Editing a minibinder against an archaeal helix-turn-helix regulator

The starting design is a 72-residue minibinder that lays its first two helices against a helix-turn-helix transcriptional regulator from a Thermoplasmata archaeon.

Target sequence: MPASKPTPPTEVPEPVPSVDSASLGERIASELELLARNVDVLQRLSGKSPIGIIRLSEALNLPIHKVRYSLHLLEREGVVQPSADGAVVTDQTVQYWEALHTSLDRMTTLIQQLKEQTDKQRALGANRKGY

Starting binder: SKRKEIMVELARFGIEGNLPEEENTEFDKIKEALSDGKITAQEAIDKVEEMIKRGDSPELREILKILKKLKE

Modelled complex:
Amino acid sequence: MPASKPTPPTEVPEPVPSVDSASLGERIASELELLARNVDVLQRLSGKSPIGIIRLSEALNLPIHKVRYSLHLLEREGVVQPSADGAVVTDQTVQYWEALHTSLDRMTTLIQQLKEQTDKQRALGANRKGY
Amino acid sequence: SKRKEIMVELARFGIEGNLPEEENTEFDKIKEALSDGKITAQEAIDKVEEMIKRGDSPELREILKILKKLKE
Repeated sequence: MPASKPTPPTEVPEPVPSVDSASLGERIASELELLARNVDVLQRLSGKSPIGIIRLSEALNLPIHKVRYSLHLLEREGVVQPSADGAVVTDQTVQYWEALHTSLDRMTTLIQQLKEQTDKQRALGANRKGY
Repeated sequence: SKRKEIMVELARFGIEGNLPEEENTEFDKIKEALSDGKITAQEAIDKVEEMIKRGDSPELREILKILKKLKE
């Protein structure tokens, strides 16, 4: 997004370049934390269900609103559904775990590649400064 | 059964979370108490009517409509 250089009446918020430039990696990390919470919720439901949002929040020691959001996402994935006595898992969990395992393998490979590329560039920058 | 279907509707509404979070949490408590048999359908209705008095919304009125099915 181009910064609006004139400070006219139409306002351009002052830029926060570090937030914009660094935020993709942080957003991805936050999505992985969300994924980790979804896995915790789904795993607990697989061991004990049906269970309601309040009890699930207590069992996982997570804020209620985070549990609700994770349940919402899991329902949209088809692996959780409401029941008269709380949330339950569906038979699609088998496919969900298999697909997630495959996705995590791909993520692990890419993360390792990105770290190697980043370390090479950091090393190049350190050498340039040292001369 | 009708009761089971009604309770499923309430559970779905809770997961979707279309209320302000404080109201979502109060509804969660009402639904779980109702599901556990700790309150009656009329007691759940009364609690939601009190929520409406504090701040009416289409979402709360939909919950009330669903709860009233339990007494039909």

Binder helix 1 runs along the target's helical Leu71, His72 and Glu75, its strand residue Pro82 and the loop that follows. Binder helix 2 meets that loop too, along with the target's Ile53, Ile54, Arg55, His65 and Arg68. All structures here are models, so every effect on binding is a prediction and not a measurement. Each step edits the parent, meaning the best design so far, and residues belong to the binder unless assigned to the target.

Problem 1. Asp28 in helix 2 rests against target Ile53 and Ile54 and forms a salt bridge with target Arg68. D28N would impair recognition of the target. True?

Solution. True, recognition is predicted to suffer greatly, and the parent stays. The model finds no reliable binding pose. Asparagine keeps the size but removes the charge, which suggests that the salt bridge matters.

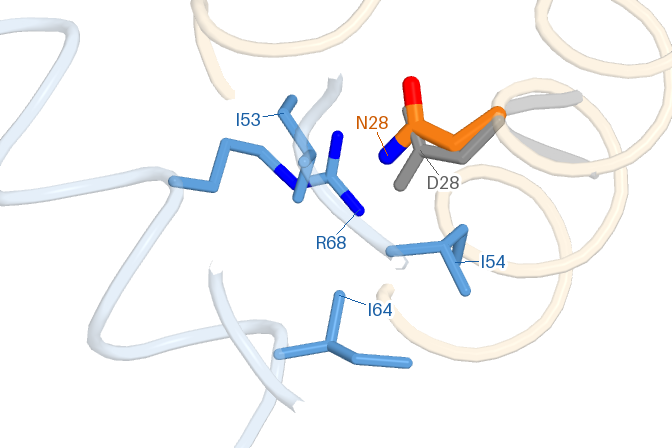
D28N is laid onto the parent's pose, with the old side chain gray, the new one orange, and target Ile53, Ile54, Ile64 and Arg68 blue. Dashes in these pictures mark polar contacts in a single prediction; the discussion ignores those that don't recur across predictions.

Problem 2. Glu32 in helix 2 touches target Gly52 and Ile54 and hydrogen-bonds to the backbone of target Ile53 and Ile54. Report the expected binding outcome of E32I relative to the parent.

Solution. Likely much impaired, so the edit is dropped. The variant cannot be placed with confidence. Isoleucine's side chain cannot accept hydrogen bonds, probably leaving that stretch of target backbone without a partner.

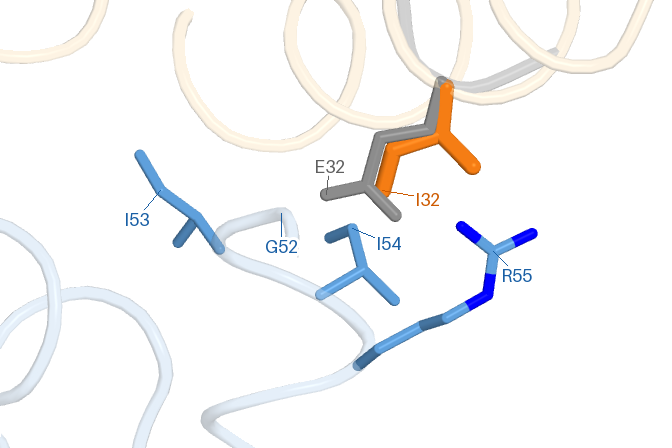
E32I is laid onto the parent's pose beside target Gly52, Ile53, Ile54 and Arg55.

Problem 3. Ala11 in helix 1 only grazes target Pro82 and Ser83, while Glu32 bonds to the target backbone. How does A11F+E32D stack up against the parent on binding?

Solution. Ahead of it in the prediction, and both edits carry forward. Phe11 lies against target Ala84, Asp85 and Gly86. The shorter Asp32 gives up the backbone bonds and just brushes target Ile54, while Lys31 comes near the like-charged target Arg68. The ring plausibly fills space that alanine leaves empty, but neither edit is tested alone, so neither can take the credit.

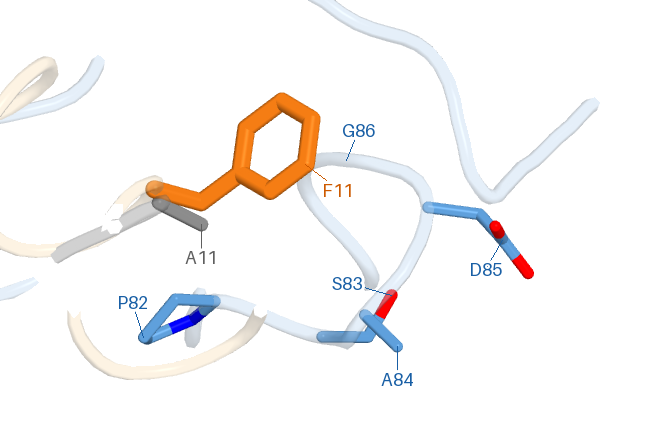
A11F is shown with target residues Pro82 through Gly86.

Problem 4. Lys29 in helix 2 leans on target Ile54. Is the K29Y variant predicted to be the better binder here?

Solution. No, predicted worse, and the parent stays. Tyr29 touches target Ile54 and Ile64, and Lys31 no longer sits near target Arg68. These seemingly helpful changes do not explain the loss.

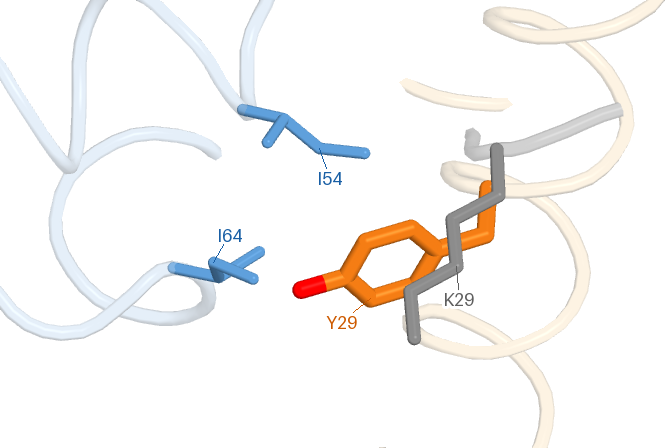
K29Y is shown with target Ile54 and Ile64.

Problem 5. In helix 1, Ile15 nestles among target Leu71, His72 and Pro82, and Glu16 skims target His72. Label I15K+E16T as gain, loss or neutral for binding.

Solution. A large predicted loss, with no dependable pose, so neither edit is kept. A charged lysine may be poorly suited to this largely nonpolar patch, although the threonine could also contribute.

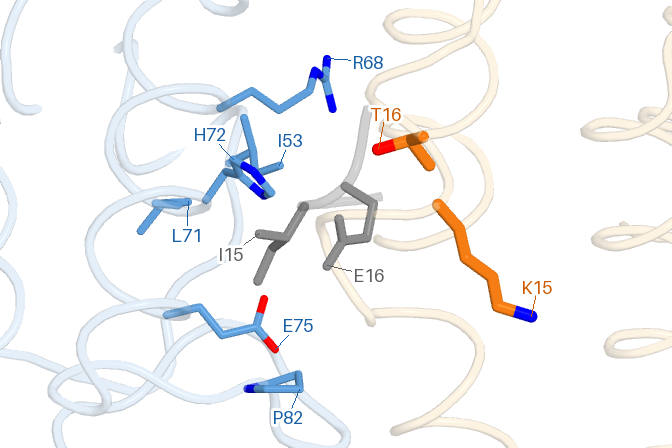
I15K+E16T is laid onto the parent's pose near target Leu71, His72, Glu75 and Pro82.

Problem 6. In the parent carrying A11F+E32D, Asp28 still touches target Ile53 and Ile54 and pairs with target Arg68. Here, D28N would impair recognition. True?

Solution. True, modeled recognition is severely impaired, and Asp28 stays. Asn28 keeps both isoleucine contacts but loses the salt bridge. The pose shifts: Phe11 trades target Ala84 and Asp85 for target Ile53, Pro82 and Ala87, and Glu21 leaves target His65. The same result in two backgrounds strengthens the case for a negative charge here.

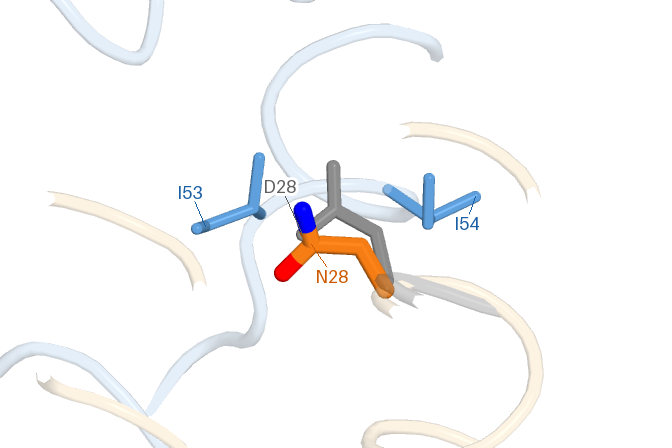
D28N is shown with target Ile53 and Ile54, the old binder laid onto the new pose.

Problem 7. Gly17, in the loop after helix 1, makes only glancing contact with target Arg68. Report the expected binding outcome of G17P.

Solution. Likely far weaker than the parent, which stays. Pro17 meets target His72 and Val8 reaches target Ala84, but that alanine loses its contact with Phe11 and its hydrogen bond with Ser35. Proline may restrict a turn that relies on glycine's flexibility.

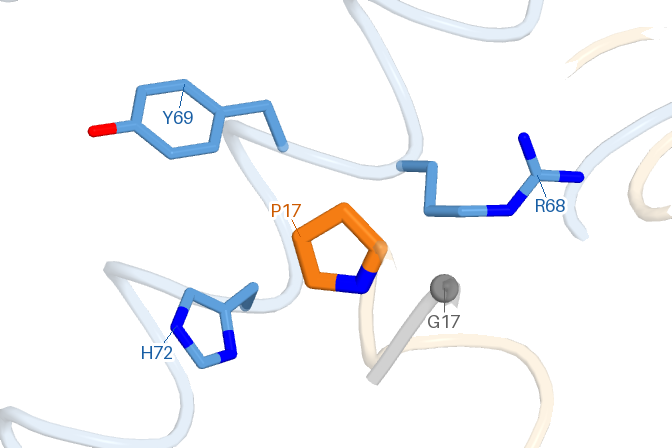
G17P is shown with target Arg68, Tyr69 and His72.

Problem 8. Asp28 pairs with target Arg68 while lying against target Ile53 and Ile54. How does D28E stack up against the parent?

Solution. Far behind it in predicted binding, so the edit is dropped. No trustworthy pose emerges. Glutamate keeps the charge but adds a methylene group, suggesting that this site needs aspartate's short reach as well.

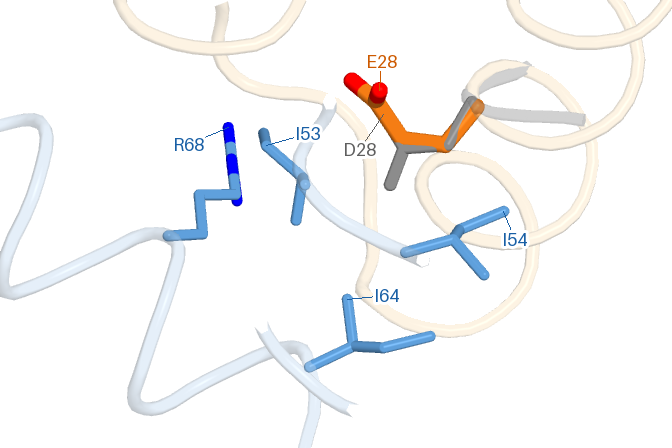
D28E is shown with target Ile53, Ile54, Ile64 and Arg68.

Problem 9. Gly14 in helix 1 hydrogen-bonds through its backbone to target Arg68. Is the G14M variant predicted to be the better binder?

Solution. No, predicted worse, and Gly14 stays. Met14 keeps the bond and touches target Ile53. Phe11 moves from target Ala84 and Asp85 to target Ile53, Pro82 and Ala87, and Lys31 parts from target Arg68. The added bulk may crowd the neighboring ring, though the contacts alone do not settle the cause.

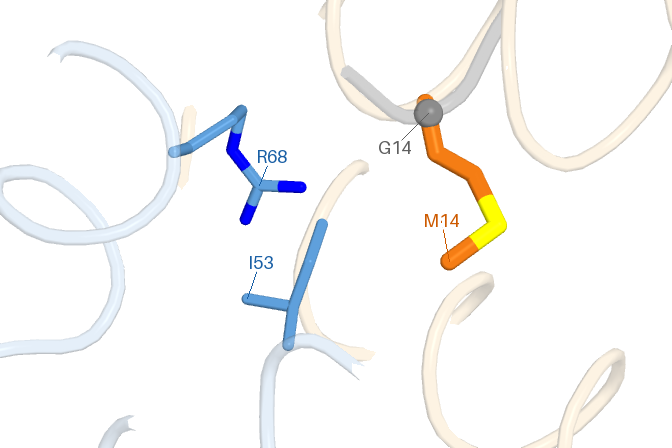
G14M is shown with target Ile53 and Arg68.

Problem 10. Asp32 in helix 2 scarcely reaches target Ile54. Label D32L as gain, loss or neutral for binding.

Solution. A predicted loss, so Asp32 stays. Leu32 sits against target Ile54, Glu16 touches target Glu75, and Asn24 hydrogen-bonds to target Arg68. However, the bonds from Gly14 to target Arg68 and from Ser35 to target Ala84 disappear. Together with E32I, this suggests that an acid suits this spot near target Arg55 better than a hydrocarbon does.

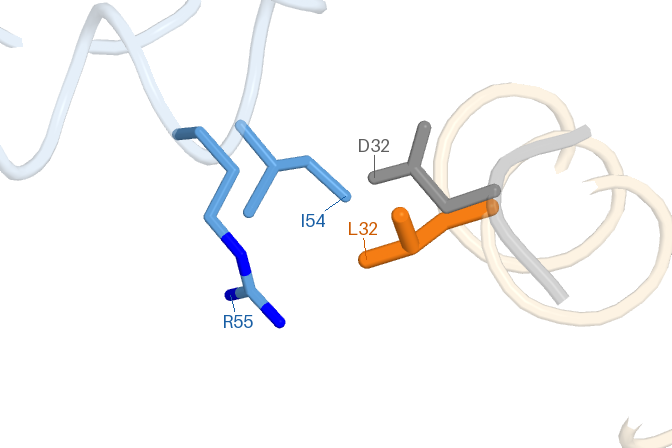
D32L is shown with target Ile54 and Arg55.

Problem 11. In helix 1, Phe11 covers target Ala84, Asp85 and Gly86, and Glu16 lightly touches target His72. F11Y+E16L would impair recognition. True?

Solution. True, predicted recognition falls sharply, and both edits are dropped. The model settles on no convincing pose. Tyrosine's hydroxyl may lack room or a bonding partner, but its effect cannot be separated from that of replacing Glu16.

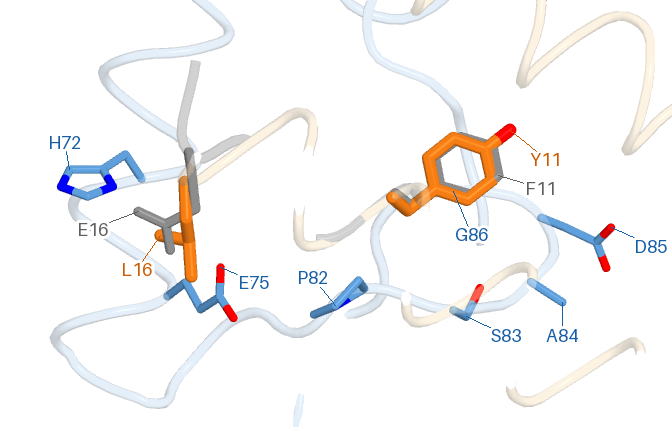
F11Y+E16L is shown with target His72, Glu75 and Pro82 through Gly86.

Problem 12. In helix 2, Asp28 contacts target Ile53, Ile54 and Arg68, and Lys29 contacts target Ile54. Report the expected binding outcome of D28W+K29F.

Solution. Likely greatly impaired relative to the parent, which stays. The rings keep the isoleucine contacts, but target Arg68 loses its salt bridges to both position 28 and Glu21, while gaining a bond to the Ile15 backbone. Phe11 slides from target Ala84 and Asp85 to target Pro82 and Ala87. Aromatic bulk seems a poor substitute for charge pairing, though either edit may contribute.

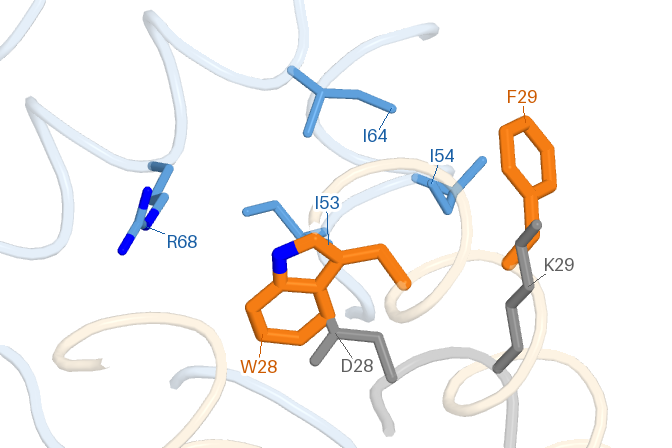
D28W+K29F is shown with target Ile53, Ile54, Ile64 and Arg68.

Problem 13. Val8 in helix 1 rests on target Pro82 and Ser83. How does V8T stack up against the parent?

Solution. Ahead of it in computed binding, and it becomes the parent. Thr8 keeps both contacts and hydrogen-bonds to the backbone of target Ala84, while Ser35 loses its bond to that residue. Threonine probably helps by keeping valine's branched shape and offering a hydroxyl to the target loop.

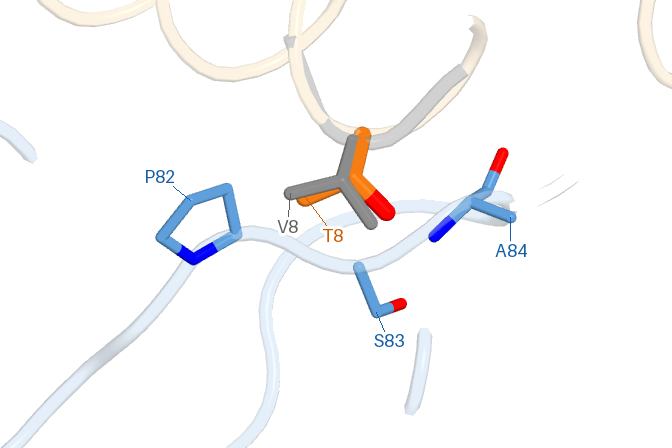
V8T is shown with target Pro82, Ser83 and Ala84.

Problem 14. Lys31 in helix 2 has no consistent target contact in this parent. Is the K31W variant predicted to be the better binder?

Solution. Yes, predicted better, and the edit carries forward. Trp31 lies against target Ala84 and Asp85, Thr25 hydrogen-bonds to target Arg68, and Asp32 closes onto target Ile54. Against that, Lys38 nears the like-charged target Arg55, and the bonds from Gly14 to target Arg68 and Ser35 to target Asp85 are lost. The broad indole likely helps by covering the loop, and shedding a positive charge near the target's arginines may help too.

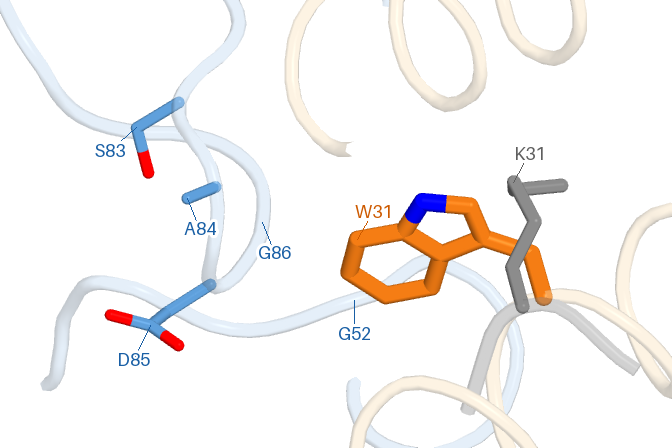
K31W is shown with target Gly52 and Ser83 through Gly86.

Problem 15. Loop residue Gly17 grazes target Arg68, and Lys29 in helix 2 touches target Ile54. Label G17K+K29P as gain, loss or neutral for binding.

Solution. A large predicted loss, and the parent stays. Lys17 reaches target Tyr69 and His72, and Pro29 still touches target Ile54. The Gly14 and Ile15 backbones gain hydrogen bonds, but Glu16 approaches the like-charged target Glu75, and Phe11, Thr25 and Asp28 lose contacts with target Gly52, Arg68 and Ile53, respectively. Proline may distort the helix, and replacing glycine may strain the turn; this step cannot distinguish the two.

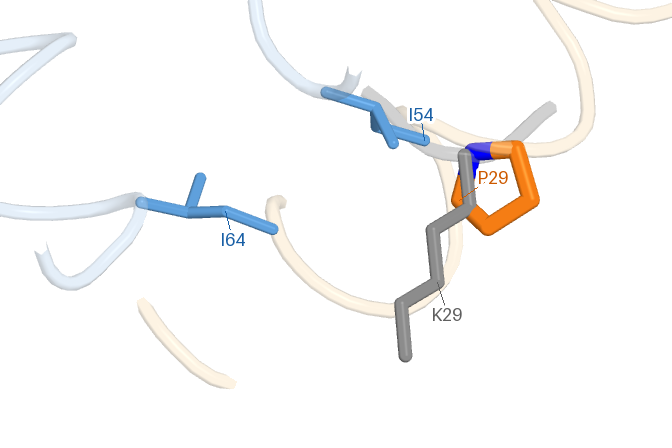
K29P is shown with target Ile54 and Ile64.

Problem 16. Asn24 in helix 2 lies against target Arg68. N24Q would impair recognition. True?

Solution. Not true; predicted recognition stays about steady, and the parent is retained. Gln24 still touches target Arg68, which swaps its hydrogen bond with Thr25 for one with the Gly14 backbone. Ile15 gains contact with target Pro82. Either amide apparently serves here.

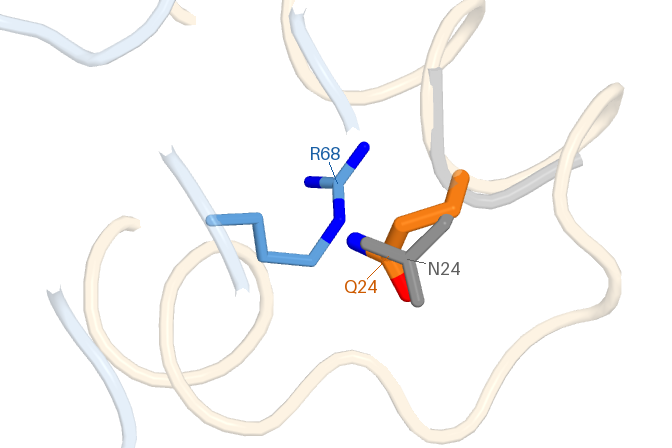
N24Q is shown with target Arg68.

Problem 17. The binder's Lys65, in helix 4, makes no lasting contact with the target. Report the expected binding outcome of K65R.

Solution. Likely comparable to the parent, which stays. Arg65 does not engage the target either, so exchanging one positive side chain for another presumably changes little.

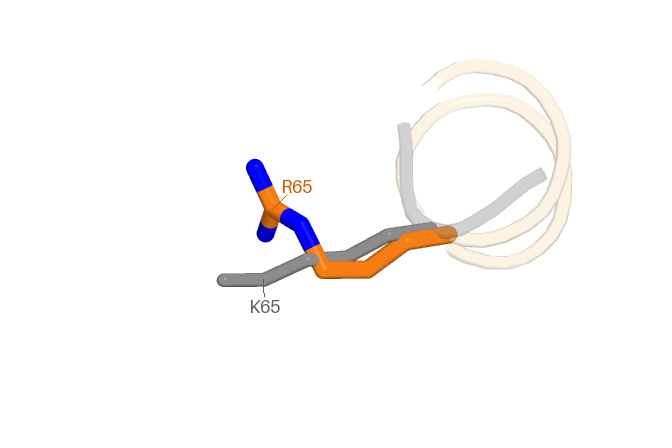
K65R is shown with no target residue close enough to draw.

The best design overall carries V8T+A11F+K31W+E32D. It is predicted to bind far better than the starting design, and its interface is modeled with confidence.

Final binder: SKRKEIMTELFRFGIEGNLPEEENTEFDKIWDALSDGKITAQEAIDKVEEMIKRGDSPELREILKILKKLKE

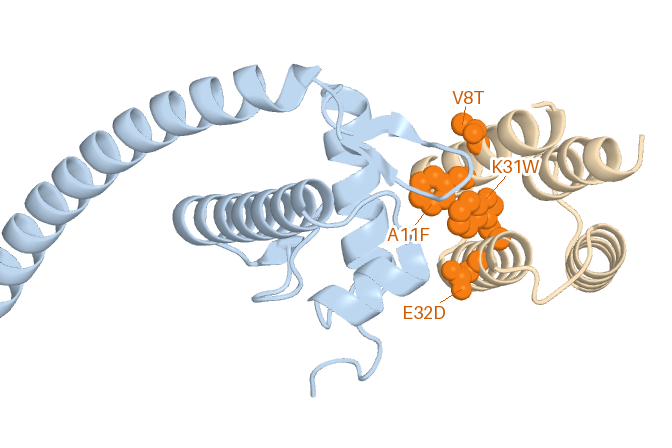
The final complex shows the target in pale blue and the binder in pale orange, with side chains that differ from the start as orange spheres.

The predictions favor a binder that covers the target's Pro82 to Ala87 segment with aromatic rings and offers a hydrogen bond to its backbone. In the final model, Phe11 spans target Gly52, Ile53, Pro82, Gly86 and Ala87, Trp31 covers target Ala84 and Asp85, and the small, polar Thr8 supplies the bond. Nearby, nonpolar Ile15 meets target Leu71, and Arg12 pairs with target Glu75.

They also favor acids facing the target's arginines: Glu21 and Asp28 at target Arg68, and Asp32 and Asp36 at target Arg55. Position 28 appears to need both the charge and the length of aspartate, whereas the roles of Arg12, Glu21 and Asp36 rest on modeled contacts alone. Positions 24 and 65 tolerate the conservative edits tried.

The predictions disfavor aliphatic side chains at binder position 32, methionine for Gly14, proline for Gly17 and tyrosine for Lys29. Lysine at 15 or 17, tyrosine at 11, replacements for Glu16, and phenylalanine or proline at 29 are also suspect, though each is seen only in a paired edit. Added nonpolar contact is best sought at the target's loop, with the charge pairs left intact.